# Mutating an antibody Fv against SirA

The target is the sporulation inhibitor of replication protein SirA from Bacillota: MKYMIYEYATGMEKLFEQYPHLKDYFDSLTLDNNYLIQLMECAYKNVDYLNDVIYSALSKRQEYHRIGHLHIFENQLTHEIIRLEVKKYAIEVESRDKNNIFFDILYHNLKSYVIINGNL

The starting Fv, with its heavy chain (HC) and light chain (LC) each numbered sequentially, is: VH: QVQLVQSGAEVKKPGASVKVSCKASGYTLTKFIIHWVRQAPGQRLEWMGWIDLSNGYKKYSQKFQGRVTITRDTSASTAYMELSSLRSEDTAVYYCAGNIAEPSSAGYMAYWGQGTLVTVSS VL: DIQMTQSPSTLSASVGDRVTITCRASQSVRDYLAWYQQKPGKAPKLLIYDASSLQSGVPSRFSGSGSGTEFTLTISSLQPDDFATYYCQQYYSVSFTFGQGTKVEIK

Co-folded model of the target and the binder:
Amino acid sequence: MKYMIYEYATGMEKLFEQYPHLKDYFDSLTLDNNYLIQLMECAYKNVDYLNDVIYSALSKRQEYHRIGHLHIFENQLTHEIIRLEVKKYAIEVESRDKNNIFFDILYHNLKSYVIINGNL
Amino acid sequence: QVQLVQSGAEVKKPGASVKVSCKASGYTLTKFIIHWVRQAPGQRLEWMGWIDLSNGYKKYSQKFQGRVTITRDTSASTAYMELSSLRSEDTAVYYCAGNIAEPSSAGYMAYWGQGTLVTVSS
Amino acid sequence: DIQMTQSPSTLSASVGDRVTITCRASQSVRDYLAWYQQKPGKAPKLLIYDASSLQSGVPSRFSGSGSGTEFTLTISSLQPDDFATYYCQQYYSVSFTFGQGTKVEIK
């Protein structure tokens, strides 16, 4: 499966606490449109800091590989490959399951986020 | 435009080492991943490893682990590939190739150097 | 490692022909597949990335299709400049691998 993770900008989490149906609206948006990209820059946090967070957590693992902003965990026994790309305002994950070694790291480092299941 | 320029052709004897340079230049280059790929005469392309020019992170192909060393010079935007214990089977054209390290595209190679012929003969 | 197998190994065609080249992977690479063109004495040139996305500056007569284990490069109307060797490459696994190549020759 392929899914996107977006970390909300400061203040958006409080806005969504006050207006939960607005959160439902944002969670339902298709974020691959140009006009929605501009909305992303206002609503979502730059997540480039996660590149070093992920690297620091996994750099000693033989299964872990990093190419620029692409992070790969390849299980040599099962040949399962988990791919994570840090995009400026989004995290794109491709995996068999949502629960994986990258998600554990992200869970401990993201404050307020939404996960969107999309096939791109 | 991003441009990759490699050092010139080399002739080596078996058992020697070779070091090939690859200089990246261009107005859009802020972060860059350099791959090293070789092609023996009449053979397919073979990936050897990569290095991120911005931070020095690298990965070697398992086939070349122990014989290949990939390094960078940050001040010159240059990557180096050194292959040791050369054999006649290492005769090939050696390419540097790469992509911008920004989100999305590090696995395929949009920019290629001109190639460096390394000939290993006694 | 993921093995990439191209067919045919050699293809003879005339200017104006529709040409198709097949690339098969030993396991799914999803859409992490690129196509390159190489002429003698020259470096490879990227044509297609992500299985079907056309690289900037590449003529629209080139197209890519497929996903998973089977991929096709198509040249809709072969031009004199298209006589070359074509390679597929997977980047799903960190052990990047290339096909053996398909040489397109003048008939």
């Amino acid at each position: 499966m392929k899914y996107m993770i977006y970390e909300y900008a400061t203040g958006m989490e409080k806005l969504f606490e006050q207006y939960p149906h607005l959160k439902d609206y944002f969670d339902s948006l298709t974020l691959d449109n140009n006009y929605l990209i501009q909305l992303m820059e206002c609503a979502y946090k730059n997540v480039d800091y996660l590149n070093d967070v992920i690297y620091s957590a996994l750099s000693k693992r033989q299964e872990y590989h990093r190419i620029g902003h692409l992070h790969i965990f390849e299980n040599q026994l099962t040949h399962e490959i988990i791919r994570l790309e840090v995009k400026k305002y989004a995290i794109e994950v491709e995996s068999r399951d949502k629960n994986n070694i990258f998600f554990d790291i992200l869970y401990h480092n993201l404050k307020s986020y939404v996960i969107i299941n999309g096939n791109l | 435009q991003v441009q990759l320029v490699q050092s010139g052709a080399e002739v080596k004897k078996p058992g020697a080492s070779v070091k090939v340079s690859c200089k990246a230049s261009g107005y859009t280059l802020t972060k860059f991943i350099i791959h090293w790929v070789r092609q023996a005469p009449g053979q397919r392309l073979e990936w050897m490893g990569w290095i991120d020019l911005s931070n020095g992170y690298k990965k070697y192909s398992q086939k070349f682990q122990g014989r290949v060393t990939i390094t960078r010079d940050t001040s010159a935007s240059t990557a180096y590939m050194e292959l040791s214990s050369l054999r006649s089977e290492d005769t090939a054209v050696y390419y540097c190739a790469g992509n911008i390290a920004e989100p999305s595209s590090a696995g395929y190679m949009a920019y290629w150097g001109q190639g460096t012929l390394v000939t290993v003969s006694s | 490692d993921i093995q990439m197998t191209q067919s045919p190994s050699t293809l003879s065609a005339s200017v104006g022909d529709r040409v198709t080249i097949t690339c098969r992977a030993s396991q799914s690479v999803r859409d992490y597949l690129a196509w390159y063109q190489q002429k003698p004495g020259k470096a490879p040139k990227l044509l297609i990335y992500d299985a079907s996305s056309l690289q900037s500056g590449v003529p629209s007569r080139f197209s890519g299709s497929g996903s998973g284990t089977e991929f096709t490069l198509t040249i809709s109307s072969l031009q004199p400049d298209d006589f070359a060797t074509y390679y597929c490459q997977q980047y799903y696994s960190v052990s990047f691998t290339f096909g053996q190549g398909t040489k397109v020759e003048i008939k």

All structures and binding outcomes here are computed predictions, with no affinity measurements behind them.

## Mutant 1: HC A106G

HC A106, in CDR-H3, rests against I67 on a target strand. Removing its methyl group leaves the design ranked about level with the starting Fv, which remains the current lead. Glycine only grazes I67, and HC P103 loses contact with target H69 and E85. These contacts do not explain why the rank holds.

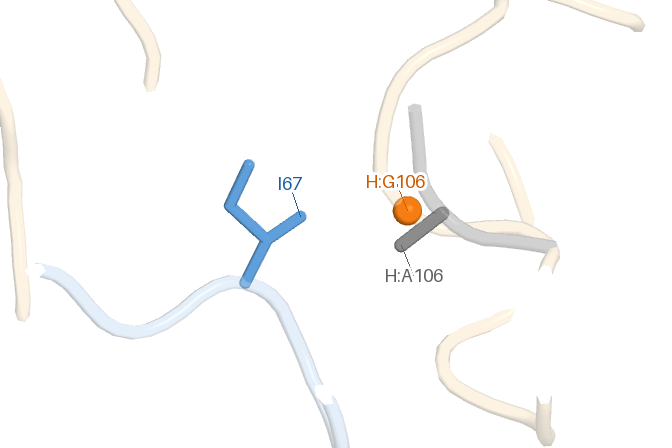
HC A106G beside target I67, with the old side chain in gray, the new one in orange and target residues in blue. The close-ups each come from a single predicted structure, whose polar contacts are dashed; some don't hold up in repeat predictions, and the text doesn't count them.

## Mutant 2: LC Y92I

In CDR-L3, LC Y92 lies against target I81 and R83, and its backbone hydrogen-bonds to R83. Isoleucine is predicted to improve binding, and this mutant becomes the current lead. It keeps the backbone bond and the I81 contact, though not the packing against R83. LC R30 gains a hydrogen bond to the I81 backbone, LC V94 shifts from target I72 to I67, and HC K59 leaves target H65. A compact aliphatic side chain may suit I81 while letting the neighboring loops settle.

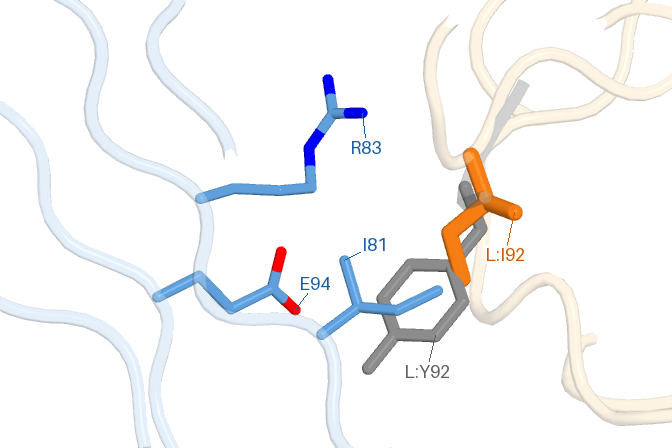
LC Y92I with target I81, R83 and E94.

## Mutant 3: HC G107T

HC G107, in CDR-H3, has no persistent contact with SirA. Threonine is computed to be roughly neutral and is not kept. It reaches target I67, but HC A106 and LC V94 lose that residue, and LC S93 loses its hydrogen bond to target E74. The gain and the losses seem to cancel.

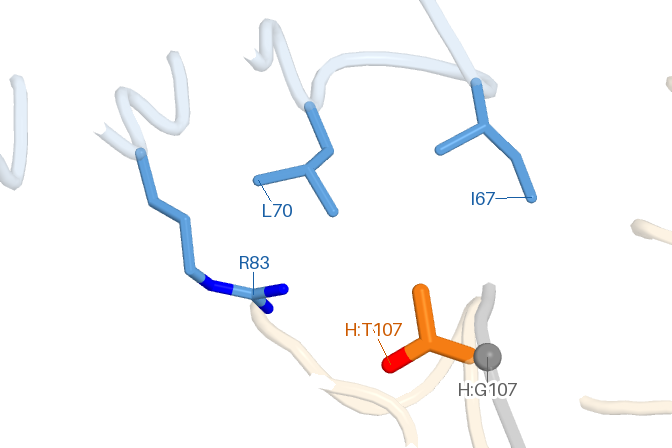
HC G107T with target I67, L70 and R83.

## Mutant 4: HC I33V

HC I33, in CDR-H1, also touches target I67. With valine, one carbon smaller, the design ranks lower and is set aside. The contact survives, so the cause is not obvious, although the shorter side chain may cover I67 less snugly.

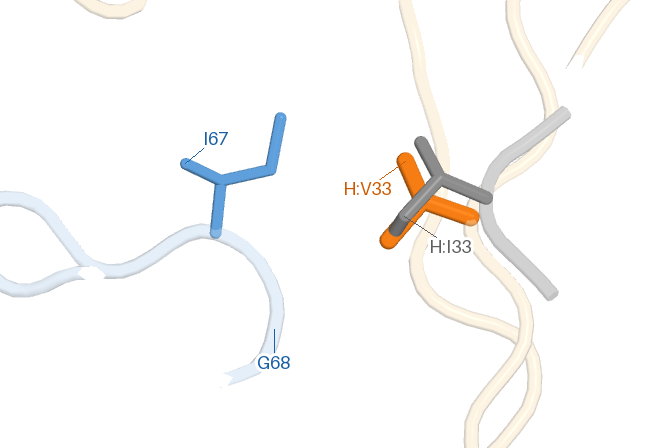
HC I33V next to target I67 and G68.

## Mutant 5: HC Y57S

The ring of HC Y57, in CDR-H2, lies against target Y55, in a helix, and R66, on a strand. The serine mutant underperforms the current lead in silico. Serine hardly reaches either residue, and a regained contact between LC V94 and target I72 does not compensate. The likely loss is the broad aromatic face, which suits both another ring and the flat end of an arginine.

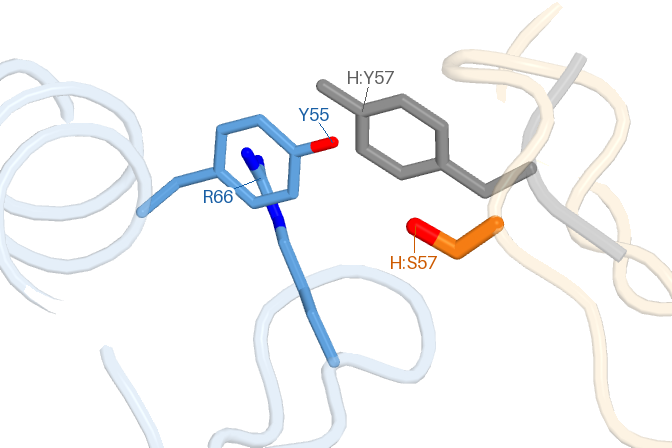
HC Y57S with target Y55 and R66.

## Mutant 6: HC A106L

Leucine replaces the small HC A106 side chain that meets target I67. The modelled interface deteriorates sharply, and the mutation is rejected. The complex can no longer be placed reliably, so no new contacts can be read from it. There may simply be too little room for leucine.

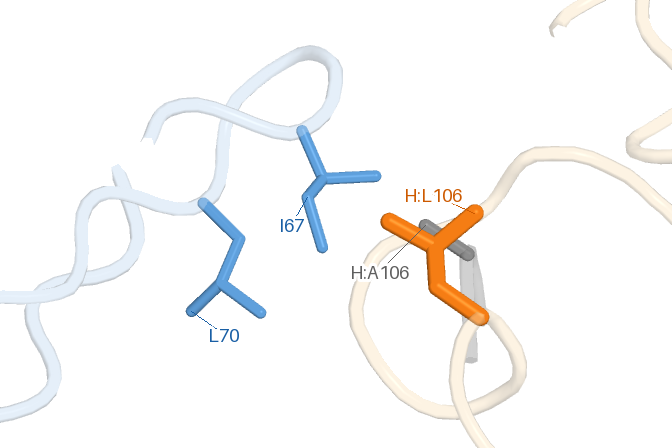
HC A106L near target I67 and L70.

## Mutant 7: HC Y57K

Lysine takes the place of HC Y57 against target Y55 and R66. It is predicted to impair binding severely and is discarded. Although it touches both residues, it brings a positive charge close to R66. Repulsion on top of the missing ring probably explains why it fares worse than serine.

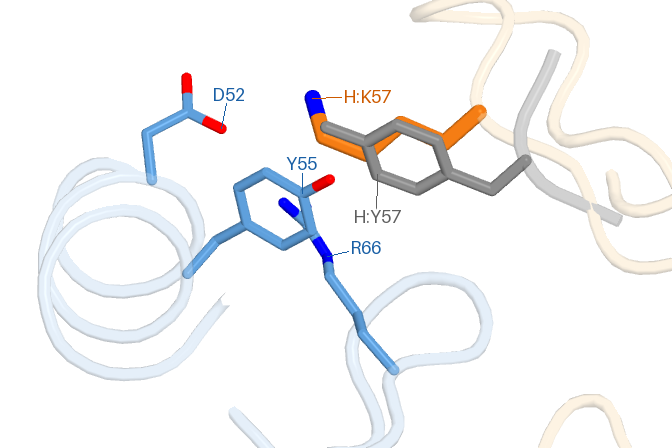
HC Y57K with target D52, Y55 and R66.

## Mutant 8: LC Y32I

LC Y32, in CDR-L1, both packs against and hydrogen-bonds to target R83 and E94. Isoleucine is computed to be unfavorable, so the current lead stands. At this position only the packing against R83 remains. Like charges approach each other, with LC R30 near R83 and LC D31 near E94. LC I92 loses its backbone bond to R83, while LC V94 leaves target I67 and gains a backbone bond to target E74. Tyrosine may help organize this charged patch.

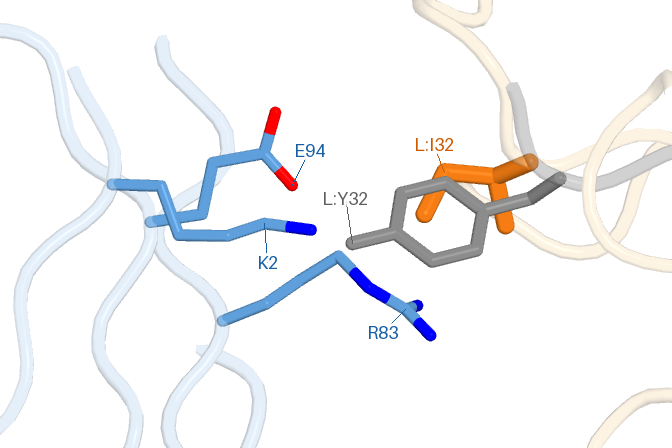
LC Y32I with target K2, R83 and E94.

## Mutant 9: HC S104G

HC S104, in CDR-H3, hydrogen-bonds to target E85 through its backbone. The glycine mutant ranks higher and becomes the current lead, carrying LC Y92I + HC S104G. The backbone bond persists and nothing new forms, so the contacts leave the gain unexplained. Glycine may let the loop adopt its bound shape with less strain.

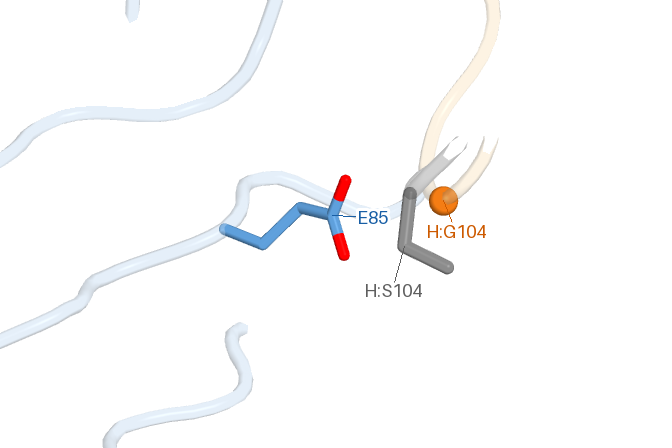
HC S104G beside target E85.

## Mutant 10: HC A106G

The methyl group of HC A106, still against target I67, is removed in this new background. The design now ranks lower, and alanine stays. As before, glycine makes only glancing contact with I67. With HC G104 nearby, another glycine may leave the loop too flexible. A mutation that is neutral in one sequence need not be neutral in another.

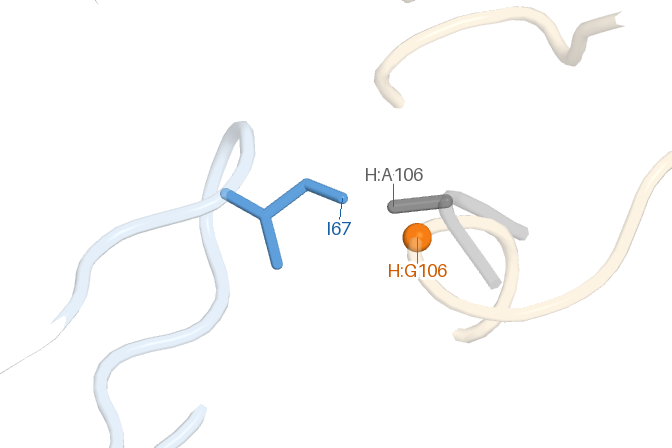
HC A106G and target I67 in the LC Y92I + HC S104G background.

## Mutant 11: LC F96Y

LC F96, in CDR-L3, is another neighbor of target I67. When it gains a hydroxyl, the modelled interface deteriorates, and phenylalanine is retained. Tyrosine scarcely meets I67, and LC V94 loses it too, although HC A106 picks up target L70. The polar group probably fits poorly in this hydrophobic cluster.

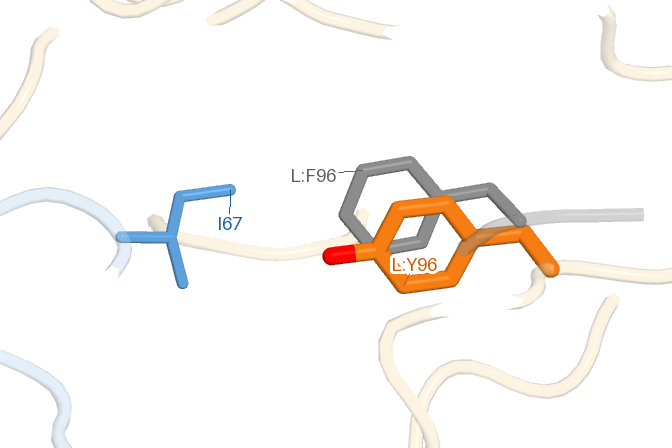
LC F96Y beside target I67.

## Mutant 12: LC Y32N

Asparagine replaces LC Y32, which spans target R83 and E94. This mutant underperforms the current lead in silico by a wide margin. The amide still touches and hydrogen-bonds to R83, but E94 is lost. Elsewhere, HC A106 gains target L70 and LC V94 loses target I67. Bonding to R83 appears to be a poor substitute for a large side chain that reaches both partners.

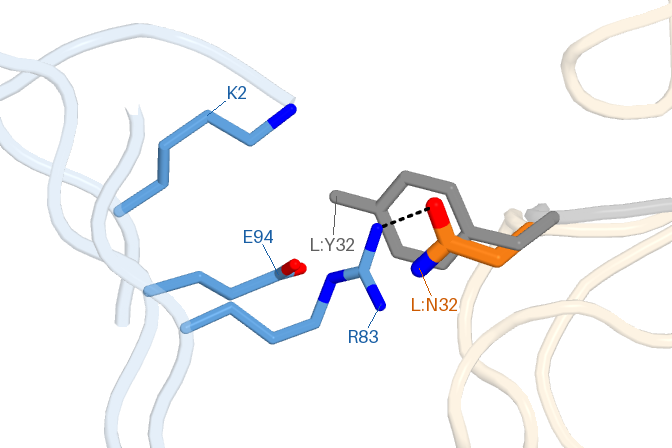
LC Y32N with target K2, R83 and E94.

## Mutant 13: HC P103Q

In the current lead, HC P103 of CDR-H3 sits against target E85 and K87. Glutamine is predicted to leave binding essentially unchanged and is not adopted. The proline's packing gives way to a backbone hydrogen bond with E85, which may be an even trade. Unlike proline, glutamine has a backbone NH available for bonding.

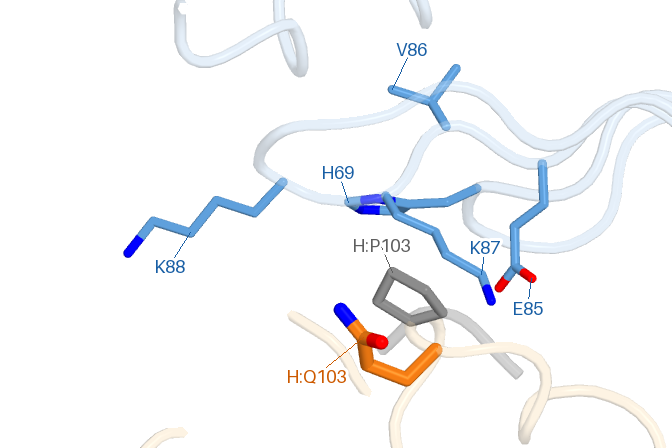
HC P103Q with target H69, E85, V86, K87 and K88.

## Mutant 14: HC P103K

Lysine is substituted for the same proline beside target E85 and K87. It is computed to be strongly unfavorable, and the current lead is unchanged. It only brushes E85, forming neither a salt bridge nor the backbone bond seen with glutamine. The packing is thus lost with nothing in return, and nearby K87 may also disfavor a positive charge.

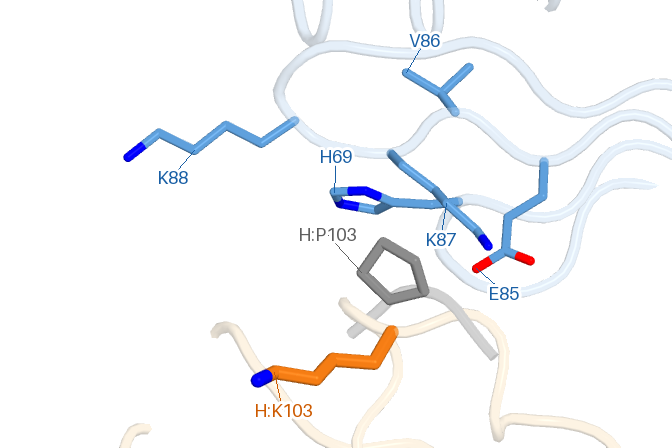
HC P103K with target H69, E85, V86, K87 and K88.

## Mutant 15: LC Y32W

Tryptophan puts a larger ring where LC Y32 engages target R83 and E94. The design ranks lower and is not carried forward. The indole lies against both residues and hydrogen-bonds to E94, but not to R83, while LC V94 moves from target I67 to I72. Keeping an aromatic surface probably limits the damage compared with asparagine, though the bulkier ring may fit less well than tyrosine.

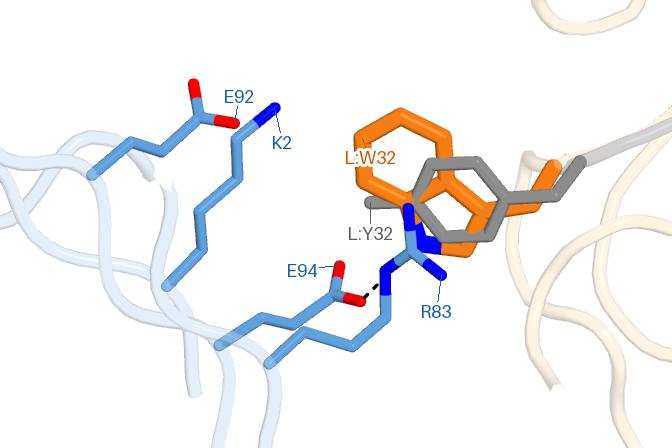
LC Y32W with target K2, R83, E92 and E94.

## Mutant 16: LC Y32Q

Glutamine offers a longer amide in place of LC Y32 at target R83 and E94. It is predicted to impair binding greatly and is dropped. Like asparagine, it touches and hydrogen-bonds to R83 but misses E94. LC V94 again trades target I67 for I72, and added contacts of HC K59 with target H65 and LC I92 with R83 do not rescue it. Both amides fare worse than isoleucine or tryptophan, suggesting that nonpolar bulk matters more here than the bond to R83.

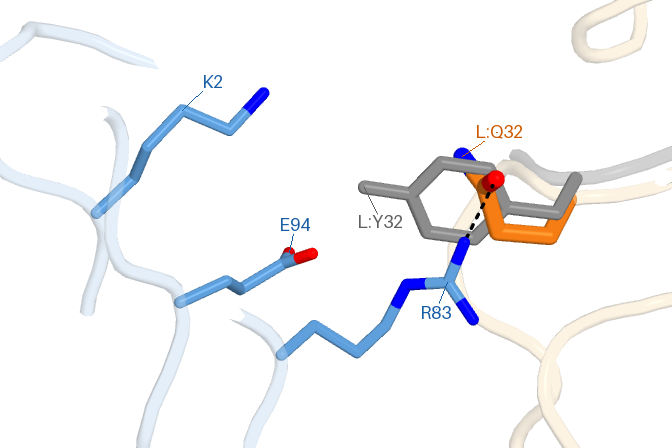
LC Y32Q with target K2, R83 and E94.

## Mutant 17: LC V94S

LC V94, in CDR-L3, touches target H65 and I67. The serine mutant outperforms the current lead in silico and replaces it. Serine gives up I67 but stays against H65, hydrogen-bonds to H65 and target E74, and adds a backbone bond to E74. Elsewhere, HC D52 bonds to the backbone of target G68, HC K59 meets H65 and HC A106 reaches target L70. HC W50 loses contact with target R66, and LC Y32 loses its hydrogen bond to R83. A small hydroxyl side chain likely suits the polar H65 and E74 better than valine does.

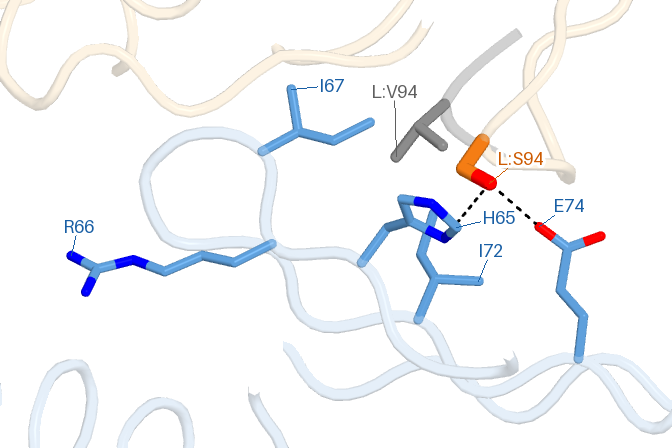
LC V94S with target H65, R66, I67, I72 and E74.

## What SirA wants from a binder

The best design carries LC Y92I + HC S104G + LC V94S. It ranks far higher than the starting Fv, and its interface is predicted with confidence.

Its sequence is: VH: QVQLVQSGAEVKKPGASVKVSCKASGYTLTKFIIHWVRQAPGQRLEWMGWIDLSNGYKKYSQKFQGRVTITRDTSASTAYMELSSLRSEDTAVYYCAGNIAEPGSAGYMAYWGQGTLVTVSS VL: DIQMTQSPSTLSASVGDRVTITCRASQSVRDYLAWYQQKPGKAPKLLIYDASSLQSGVPSRFSGSGSGTEFTLTISSLQPDDFATYYCQQYISSSFTFGQGTKVEIK

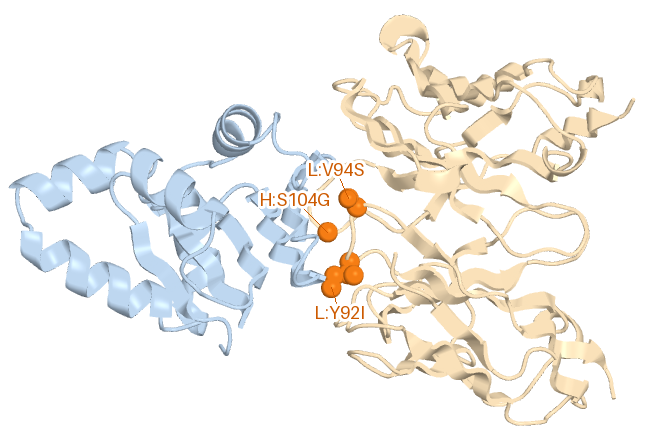
The final complex, with SirA in pale blue, the Fv in pale orange and the side chains that differ from the start as orange spheres.

The predictions favor a closely fitted hydrophobic setting for target I67, supplied by HC I33, HC W50 and HC A106. Isoleucine is preferred to valine at HC 33, and phenylalanine to tyrosine at nearby LC 96. Alanine is the safest choice at HC 106, where leucine is strongly disfavored and the effect of glycine depends on the background.

Around this core, they favor tyrosine at HC 57 against target Y55 and R66, and at LC 32 against target R83 and E94, with LC R30 forming a salt bridge to E94. Target I81 is well served by isoleucine at LC 92, while the backbones of LC 91 and LC 92 bond to R83. The polar edge at target H65 and E74 suits serine at LC 94, with LC S93 also bonding to E74. Beside target E85, glycine is favored at HC 104, and proline or glutamine is acceptable at HC 103.

The changes to avoid, according to the models, are lysine at HC 57 or HC 103, each close to a basic target residue, and replacing either of the two tyrosines with a smaller side chain, especially an amide at LC 32.